Interviewer: What is the target here?

Designer: RelE, the toxin half of a toxin-antitoxin module, from a Chromatiales bacterium. The binder is a 65-residue minibinder.

Interviewer: Here are the two starting sequences.
Target: MKLSFTSRASDDVQSIARFYARLHRSLGVDFINELYRTVSHLPANPELAPRVFRAYRRLTLRRFPYYVIYRIDREANLIRIAAVFHQHRRPDDWRGRVEEPTATYKITRIAA
Starting binder: MPSEEAVENHIRLALIMAGGDKKKAFEMLKKEFKKISPEEKKIVAKAYAKVLPDEKEMIEYFRNN

The two are predicted to dock like this:
Amino acid sequence: MKLSFTSRASDDVQSIARFYARLHRSLGVDFINELYRTVSHLPANPELAPRVFRAYRRLTLRRFPYYVIYRIDREANLIRIAAVFHQHRRPDDWRGRVEEPTATYKITRIAA
Amino acid sequence: MPSEEAVENHIRLALIMAGGDKKKAFEMLKKEFKKISPEEKKIVAKAYAKVLPDEKEMIEYFRNN
Repeated sequence: MKLSFTSRASDDVQSIARFYARLHRSLGVDFINELYRTVSHLPANPELAPRVFRAYRRLTLRRFPYYVIYRIDREANLIRIAAVFHQHRRPDDWRGRVEEPTATYKITRIAA
Repeated sequence: MPSEEAVENHIRLALIMAGGDKKKAFEMLKKEFKKISPEEKKIVAKAYAKVLPDEKEMIEYFRNN
């Protein structure tokens, strides 16, 4: 089973890493390293975290106040990372994201 | 100063986020390692050579930039 990030989840990661790097370079590196180590366990143990909303599960980082939102796509044999967000943000911030239809997103980007 | 292993994991995560697209991951990593010391550049180039040994131009970029 492989890992996959949505475009928005990748944007989350890069934004958080830049935020920490502006404070201290070592924090940006530490955040990325812990994120990688944490999510790299998921292919071998996909049900590591409990479900918190529909098929989505919430994994907690140890050293950083962030949650990783993912789901198991068994048909595609993928772990799909949908969001990385601060633990004090409201669930509505990521729940709305995972309810957006992909076709609407594609139509908006390519409607010329 | 970041450890070589931490930089290796940085590169591995960039590849995953880029969906395995080595060029896209390279552009992401250039932004992340943009203002690093010469010693940090050596660590990055060494880590890159370990994770993606066939990407000689990309490895050389981090040695020289």
Where does the binder sit?

Designer: Mostly on the target's helices, from S10 to R25 and from V29 to R37, with L3 and F5 on a neighbouring strand. It is a greasy surface edged with arginines. Binder helix 1 lies across much of it, with L13, I16 and M17 facing target residues such as F5, V13 and Y36. Every effect on binding described here comes from a structure prediction model, not from a laboratory test. A mutant replaces the reference only if it is predicted to bind better.

Interviewer: The first mutant combines P2F, K35D and I36V, all in binder loops. P2 only grazes target V29, K35 only grazes target R25, and I36 rests against R25. Indicate whether the trio raises, lowers or preserves binding to the target.

Designer: Raises it, by prediction, so all three mutations enter the reference. F2 now covers target R25, S26 and V29, D35 makes a backbone hydrogen bond to R25, and V36 keeps its contact there. The added aromatic surface probably helps, but the three shares can't be separated.

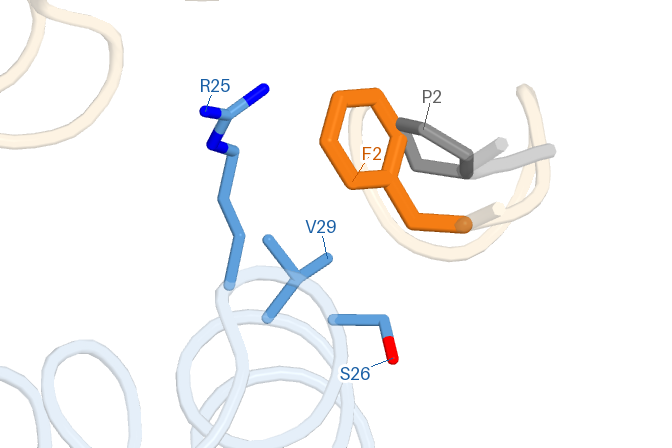
P2F beside target residues R25, S26 and V29, with the old side chain gray, the new one orange and the target blue. The close-ups each come from a single predicted structure, whose polar contacts are dashed; the description keeps to bonds found in a majority of the models.

Interviewer: Next is M17R on helix 1. M17 sits against target F5, S10 and V13. Is binding to the target preserved, improved or reduced?

Designer: Reduced, and by a wide margin in the model. The prediction no longer settles on a placement for the binder, so there are no new contacts to read. The likely reason is that a positive charge is costly against nonpolar F5 and V13.

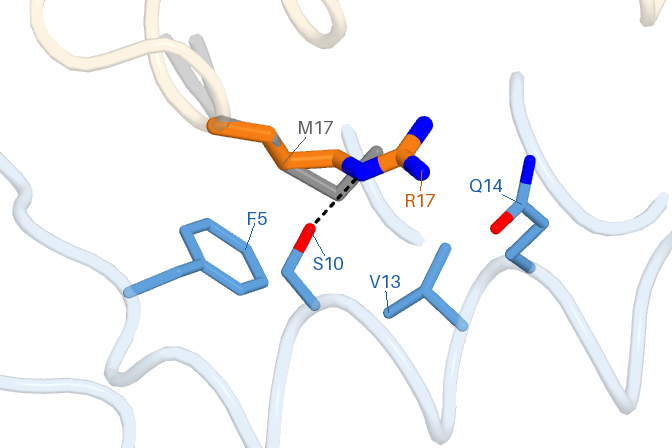
M17R beside target residues F5, S10, V13 and Q14.

Interviewer: Now F33M, on helix 2. F33 lies against target V29. Give me a call: keep, cut or indifferent?

Designer: Cut; predicted binding worsens. M33 has only a faint contact with V29, and F2 loses its hold on target R25. Perhaps the slimmer, flexible chain covers V29 less well than a flat ring does.

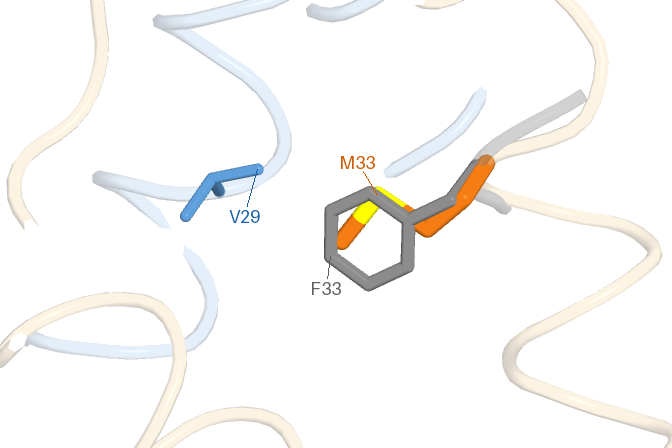
F33M beside target residue V29.

Interviewer: Another triple: H10A and L13Y on helix 1, plus V36M in the loop. H10 touches target V29 and I32, L13 reaches F5, I32, L35 and Y36, and V36 rests on R25. Up, down or flat?

Designer: Down, steeply, by prediction. The modelled binder has no reliable placement, so nothing can be said about new contacts. L13Y would put a polar hydroxyl into a greasy patch, which may hurt, but this mutant can't show which mutation does the damage.

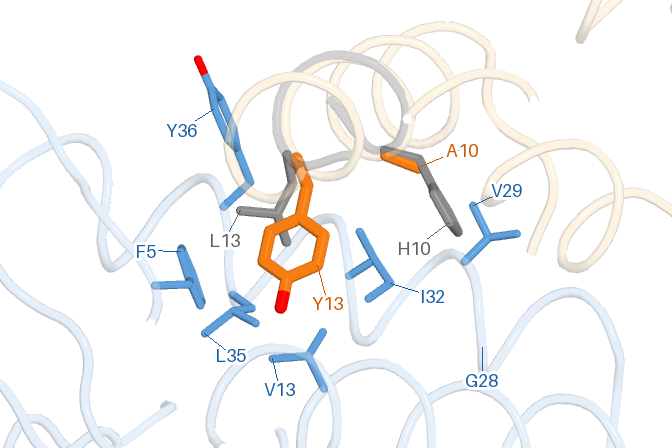
L13Y and H10A, laid onto the earlier design's pose, beside target residues F5, V13, G28, V29, I32, L35 and Y36.

Interviewer: A6Y stands alone. A6 is a small helix 1 residue against target N33. Should this mutation be avoided?

Designer: Yes, predicted binding drops a long way. Y6 actually touches more of the target: V29, D30 and N33. But F2 loses R25 and S26, and N9 loses its packing against N33. The bulky ring probably crowds a spot that suits a small side chain, at its neighbours' expense.

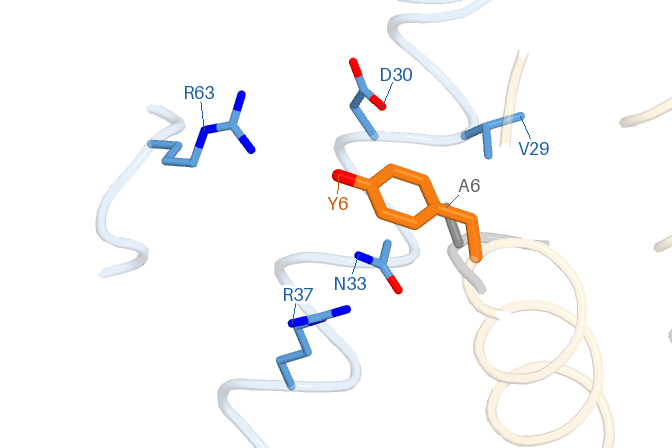
A6Y beside target residues V29, D30, N33, R37 and R63.

Interviewer: Back to the loop, with F2L. F2 covers target R25, S26 and V29. Is the mutant going to bind the target worse?

Designer: Yes, worse, according to the model. L2 keeps V29 but gives up R25 and S26. Leucine is still greasy, so the likely loss is the reach and flat face of the ring.

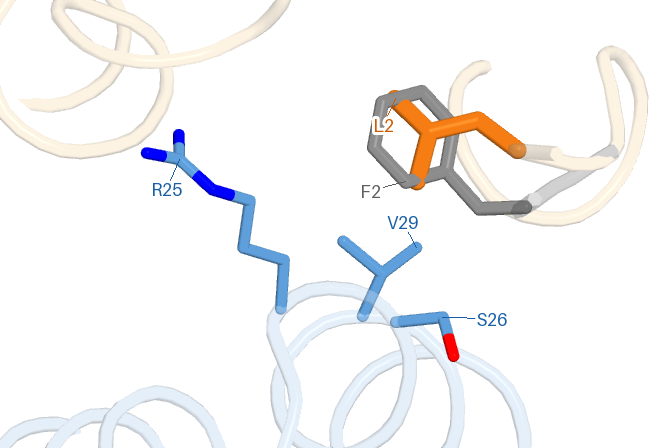
F2L beside target residues R25, S26 and V29.

Interviewer: Here F2Y comes with M17F and V36I. F2 has the same three contacts, M17 sits on target F5, S10 and V13, and V36 on R25. Indicate whether the set raises, lowers or preserves binding.

Designer: Lowers it, as predicted. F17 keeps all three of M17's contacts. Y2 holds S26 and V29 but not R25, I36 has only a weak touch on R25, and L13 loses target L35. The weaker grip on R25 may matter, though the blame can't be assigned to one mutation.

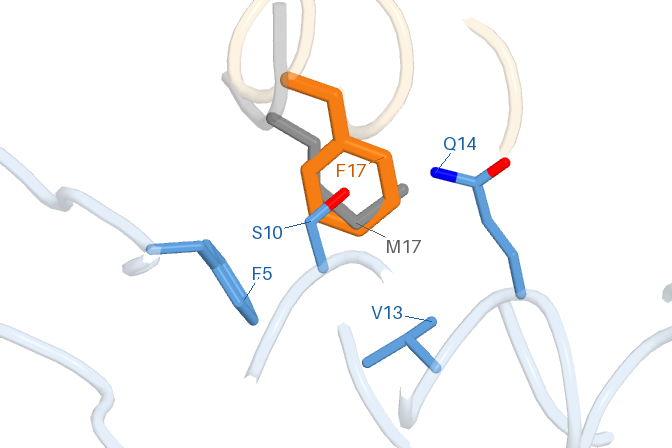
M17F beside target residues F5, S10, V13 and Q14.

Interviewer: M1L, F33V and D35T come together. M1 has a marginal contact with target S26, F33 lies on V29, and D35 makes its backbone hydrogen bond to R25. Is binding preserved, improved or reduced?

Designer: Reduced, on the prediction. L1 and V33 have no steady contact with the target, and T35 keeps only a slight one with R25. Valine is much smaller than phenylalanine, so uncovering V29 is a plausible part of the loss, but only a part.

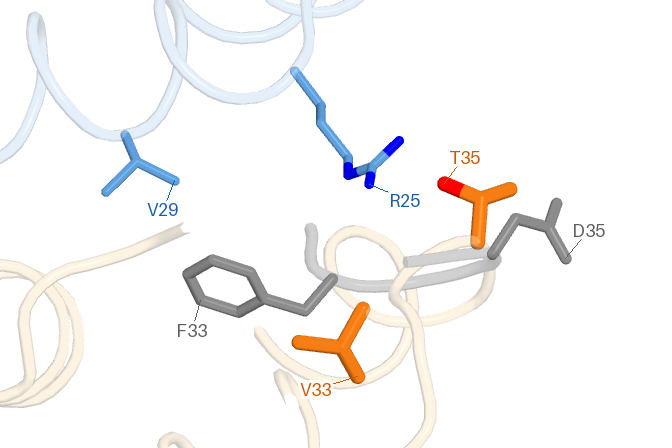
D35T and F33V beside target residues R25 and V29.

Interviewer: F2A strips the side chain at position 2 almost to nothing, where F2 covers target R25, S26 and V29. Keep, cut or indifferent?

Designer: Cut; binding is predicted to worsen. A2 still meets V29, but R25 and S26 are lost. With this single mutation, the comparison suggests that the phenylalanine ring itself contributes to the reference.

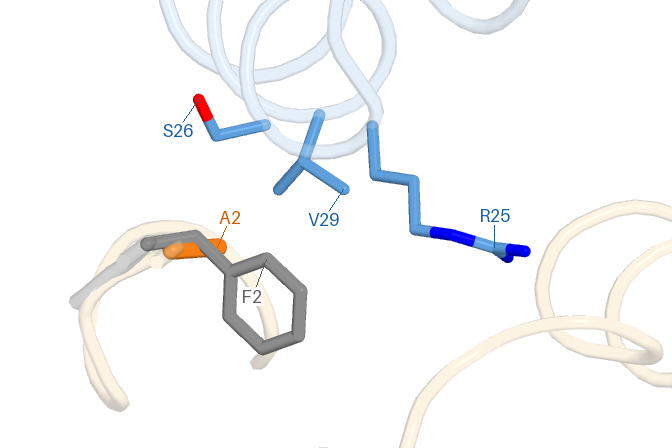
F2A beside target residues R25, S26 and V29.

Interviewer: E40M moves to helix 3. E40 forms a salt bridge with target R25. Up, down or flat?

Designer: Down, in the model's estimate. M40 makes no steady contact with the target. Methionine has no charge to pair with arginine, so the lost salt bridge is the likely cause.

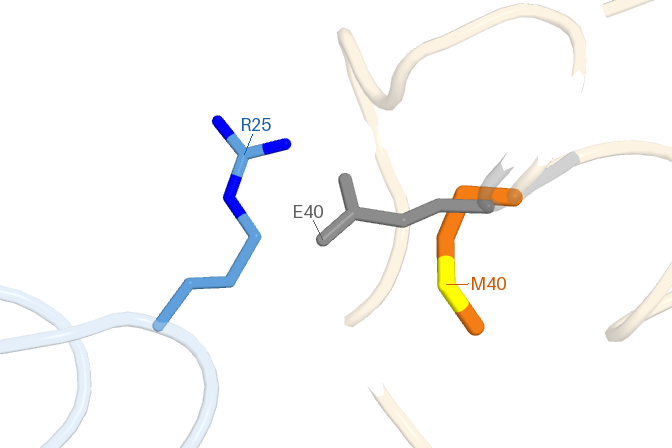
E40M beside target residue R25.

Interviewer: E32F, on helix 2, also removes a negative charge. E32 has just a slight contact with target A17 and R18. Should it be avoided?

Designer: No, it is predicted to boost binding, and F32 joins the reference. The ring spreads over target A17, A21, R25, G28 and V29, and the residue's backbone hydrogen-bonds to R25. E32 had no salt bridge to lose, so the likely gain is buried greasy surface.

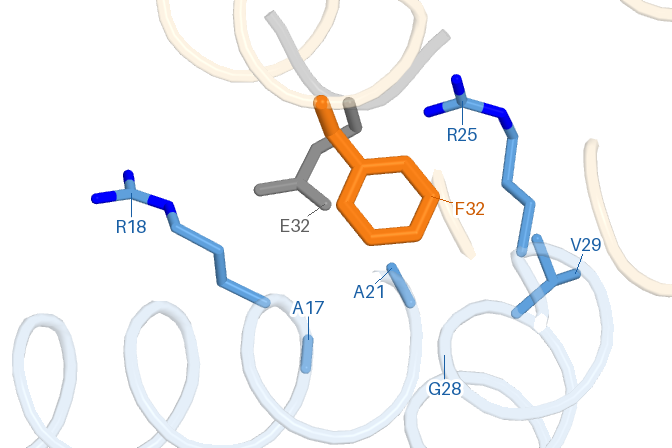
E32F beside target residues A17, R18, A21, R25, G28 and V29.

Interviewer: With F32 in place, F2I revisits position 2. F2 still covers target R25, S26 and V29. Is this mutant going to bind the target worse?

Designer: Yes, worse, by prediction. I2 touches V29 alone. Like leucine and alanine there, it loses R25 and S26, which again suggests that greasiness without a ring is not enough.

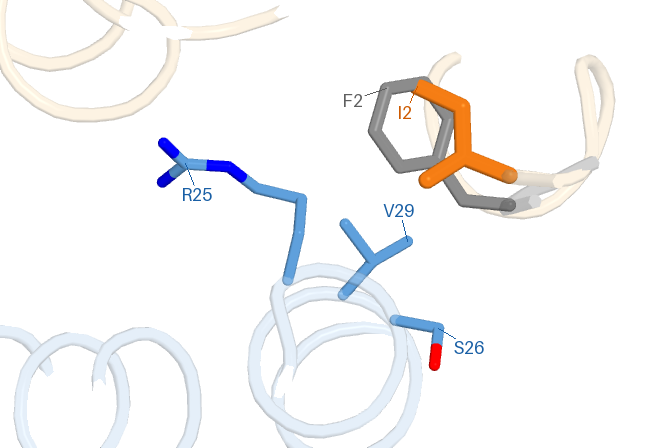
F2I beside target residues R25, S26 and V29.

Interviewer: V7R is on helix 1, where V7 makes a minor contact with target V29. Indicate whether it raises, lowers or preserves binding.

Designer: Lowers it, the model predicts. R7 finds no steady contact, N9 loses its packing on target N33, and F33 loses V29. A charged side chain is probably a poor neighbour for nonpolar V29.

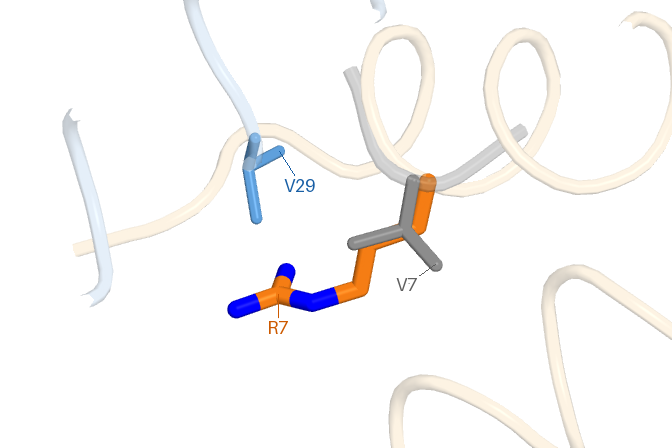
V7R beside target residue V29.

Interviewer: F33I tries a branched side chain where F33 lies on target V29. Is binding preserved, improved or reduced?

Designer: Reduced, and strongly, in the prediction. I33 has no steady contact with the target, and F2 again loses R25. K31 also moves away from the like-charged target R18, which should be a relief if anything, so it doesn't explain the drop. The missing ring over V29 is the likelier reason.

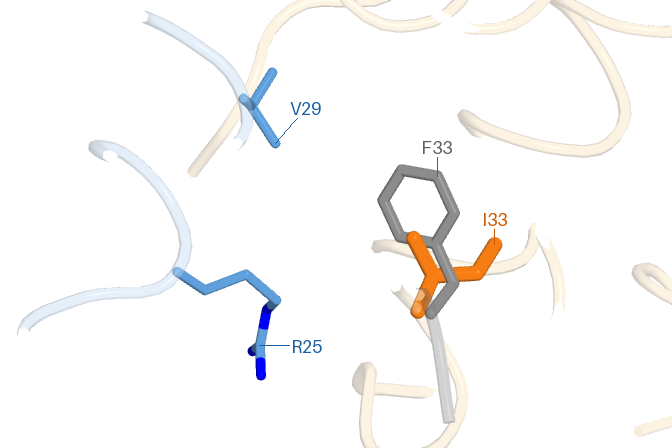
F33I beside target residues R25 and V29.

Interviewer: I16V trims a helix 1 residue that sits against target L3, F5 and Y36. Keep, cut or indifferent?

Designer: Indifferent; predicted binding is about flat, and the reference stands. V16 keeps L3 and F5 but loses Y36. Valine is still nonpolar, and that seems to be enough here.

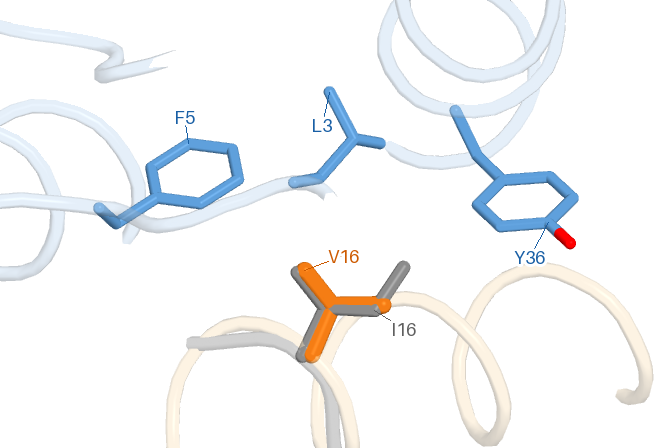
I16V beside target residues L3, F5 and Y36.

Interviewer: L13M and I16F now come with K34E. L13 touches target F5, I32, L35 and Y36, I16 touches L3, F5 and Y36, and K34's backbone hydrogen-bonds to R25. Up, down or flat?

Designer: Roughly flat, by prediction, so the reference stays. M13 and F16 keep every contact of the residues they replace. E34 loses the bond to R25, while A6 swaps its packing on N33 for a backbone hydrogen bond and H10 gains V29. Gains and losses may cancel, but the mixture can't prove it.

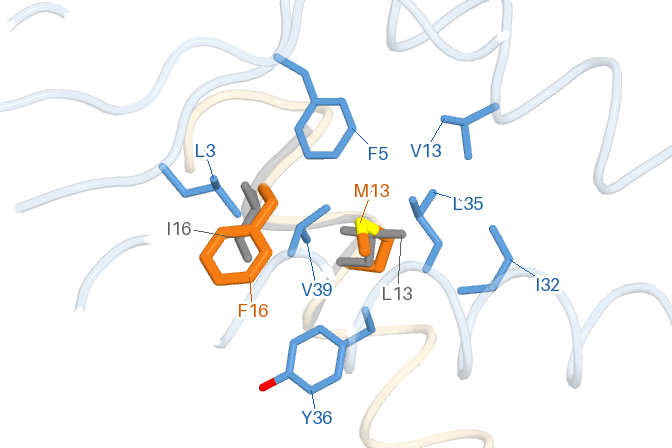
L13M and I16F beside target residues L3, F5, V13, I32, L35, Y36 and V39.

Interviewer: A6F, L13Y and F32A make another triple. A6 sits on target N33, L13 on F5, I32, L35 and Y36, and F32 on A17, A21, R25, G28 and V29, with its backbone bond to R25. Should this set be avoided?

Designer: Yes, predicted binding drops sharply. The model finds no dependable placement, so no new contacts can be described. Bulk at 6, a hydroxyl at 13 and a missing ring at 32 are all plausible faults, and none can be singled out.

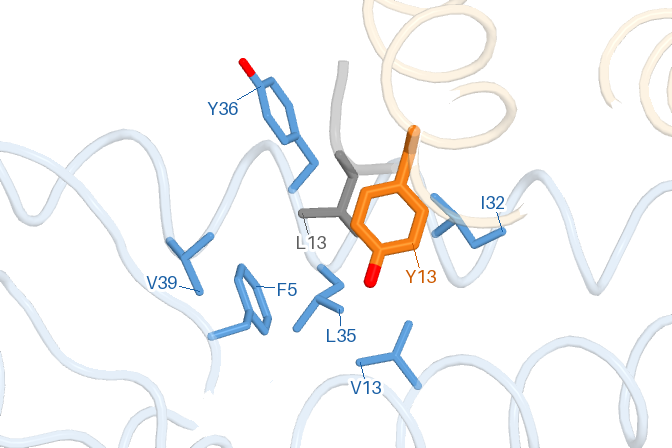
L13Y beside target residues F5, V13, I32, L35, Y36 and V39.

Interviewer: So which design stands at the end?

Designer: The reference set by E32F, which carries P2F, E32F, K35D and I36V. It is predicted to bind far better than the starting design, though whether it really binds is unknown.
Final binder: MFSEEAVENHIRLALIMAGGDKKKAFEMLKKFFKDVSPEEKKIVAKAYAKVLPDEKEMIEYFRNN

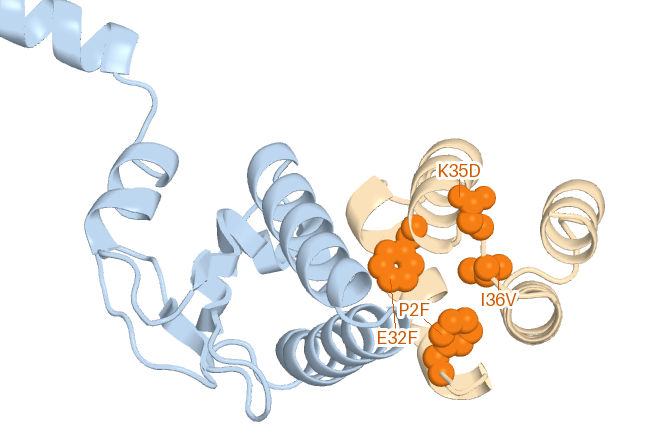
The whole final complex, target pale blue and binder pale orange, with the side chains that differ from the start as orange spheres.

Interviewer: What does this target want from a binder?

Designer: The predictions favor rings around target V29 and R25. Phenylalanine at 2 beats leucine, isoleucine and alanine, each tested alone. At 33 it beats methionine and isoleucine. At 32 it beats glutamate.

Helix 1 needs a nonpolar face against target F5, V13 and Y36. Position 16 tolerates valine, and phenylalanine does no net harm there in a mixture. At 13, leucine is the safe choice: methionine passes in a mixture, while tyrosine appears only in two mixtures that fail badly. Position 17 should stay greasy and uncharged. Methionine is the best seen, and phenylalanine's own effect is unresolved.

Position 6 should stay small, since tyrosine alone is predicted to do great harm. Arginine at 7 is also best avoided.

Near target R25, a negative charge can help: losing E40 alone is predicted to hurt. That test predates F32, however, and the final model no longer lists the E40 salt bridge, so its present value is uncertain.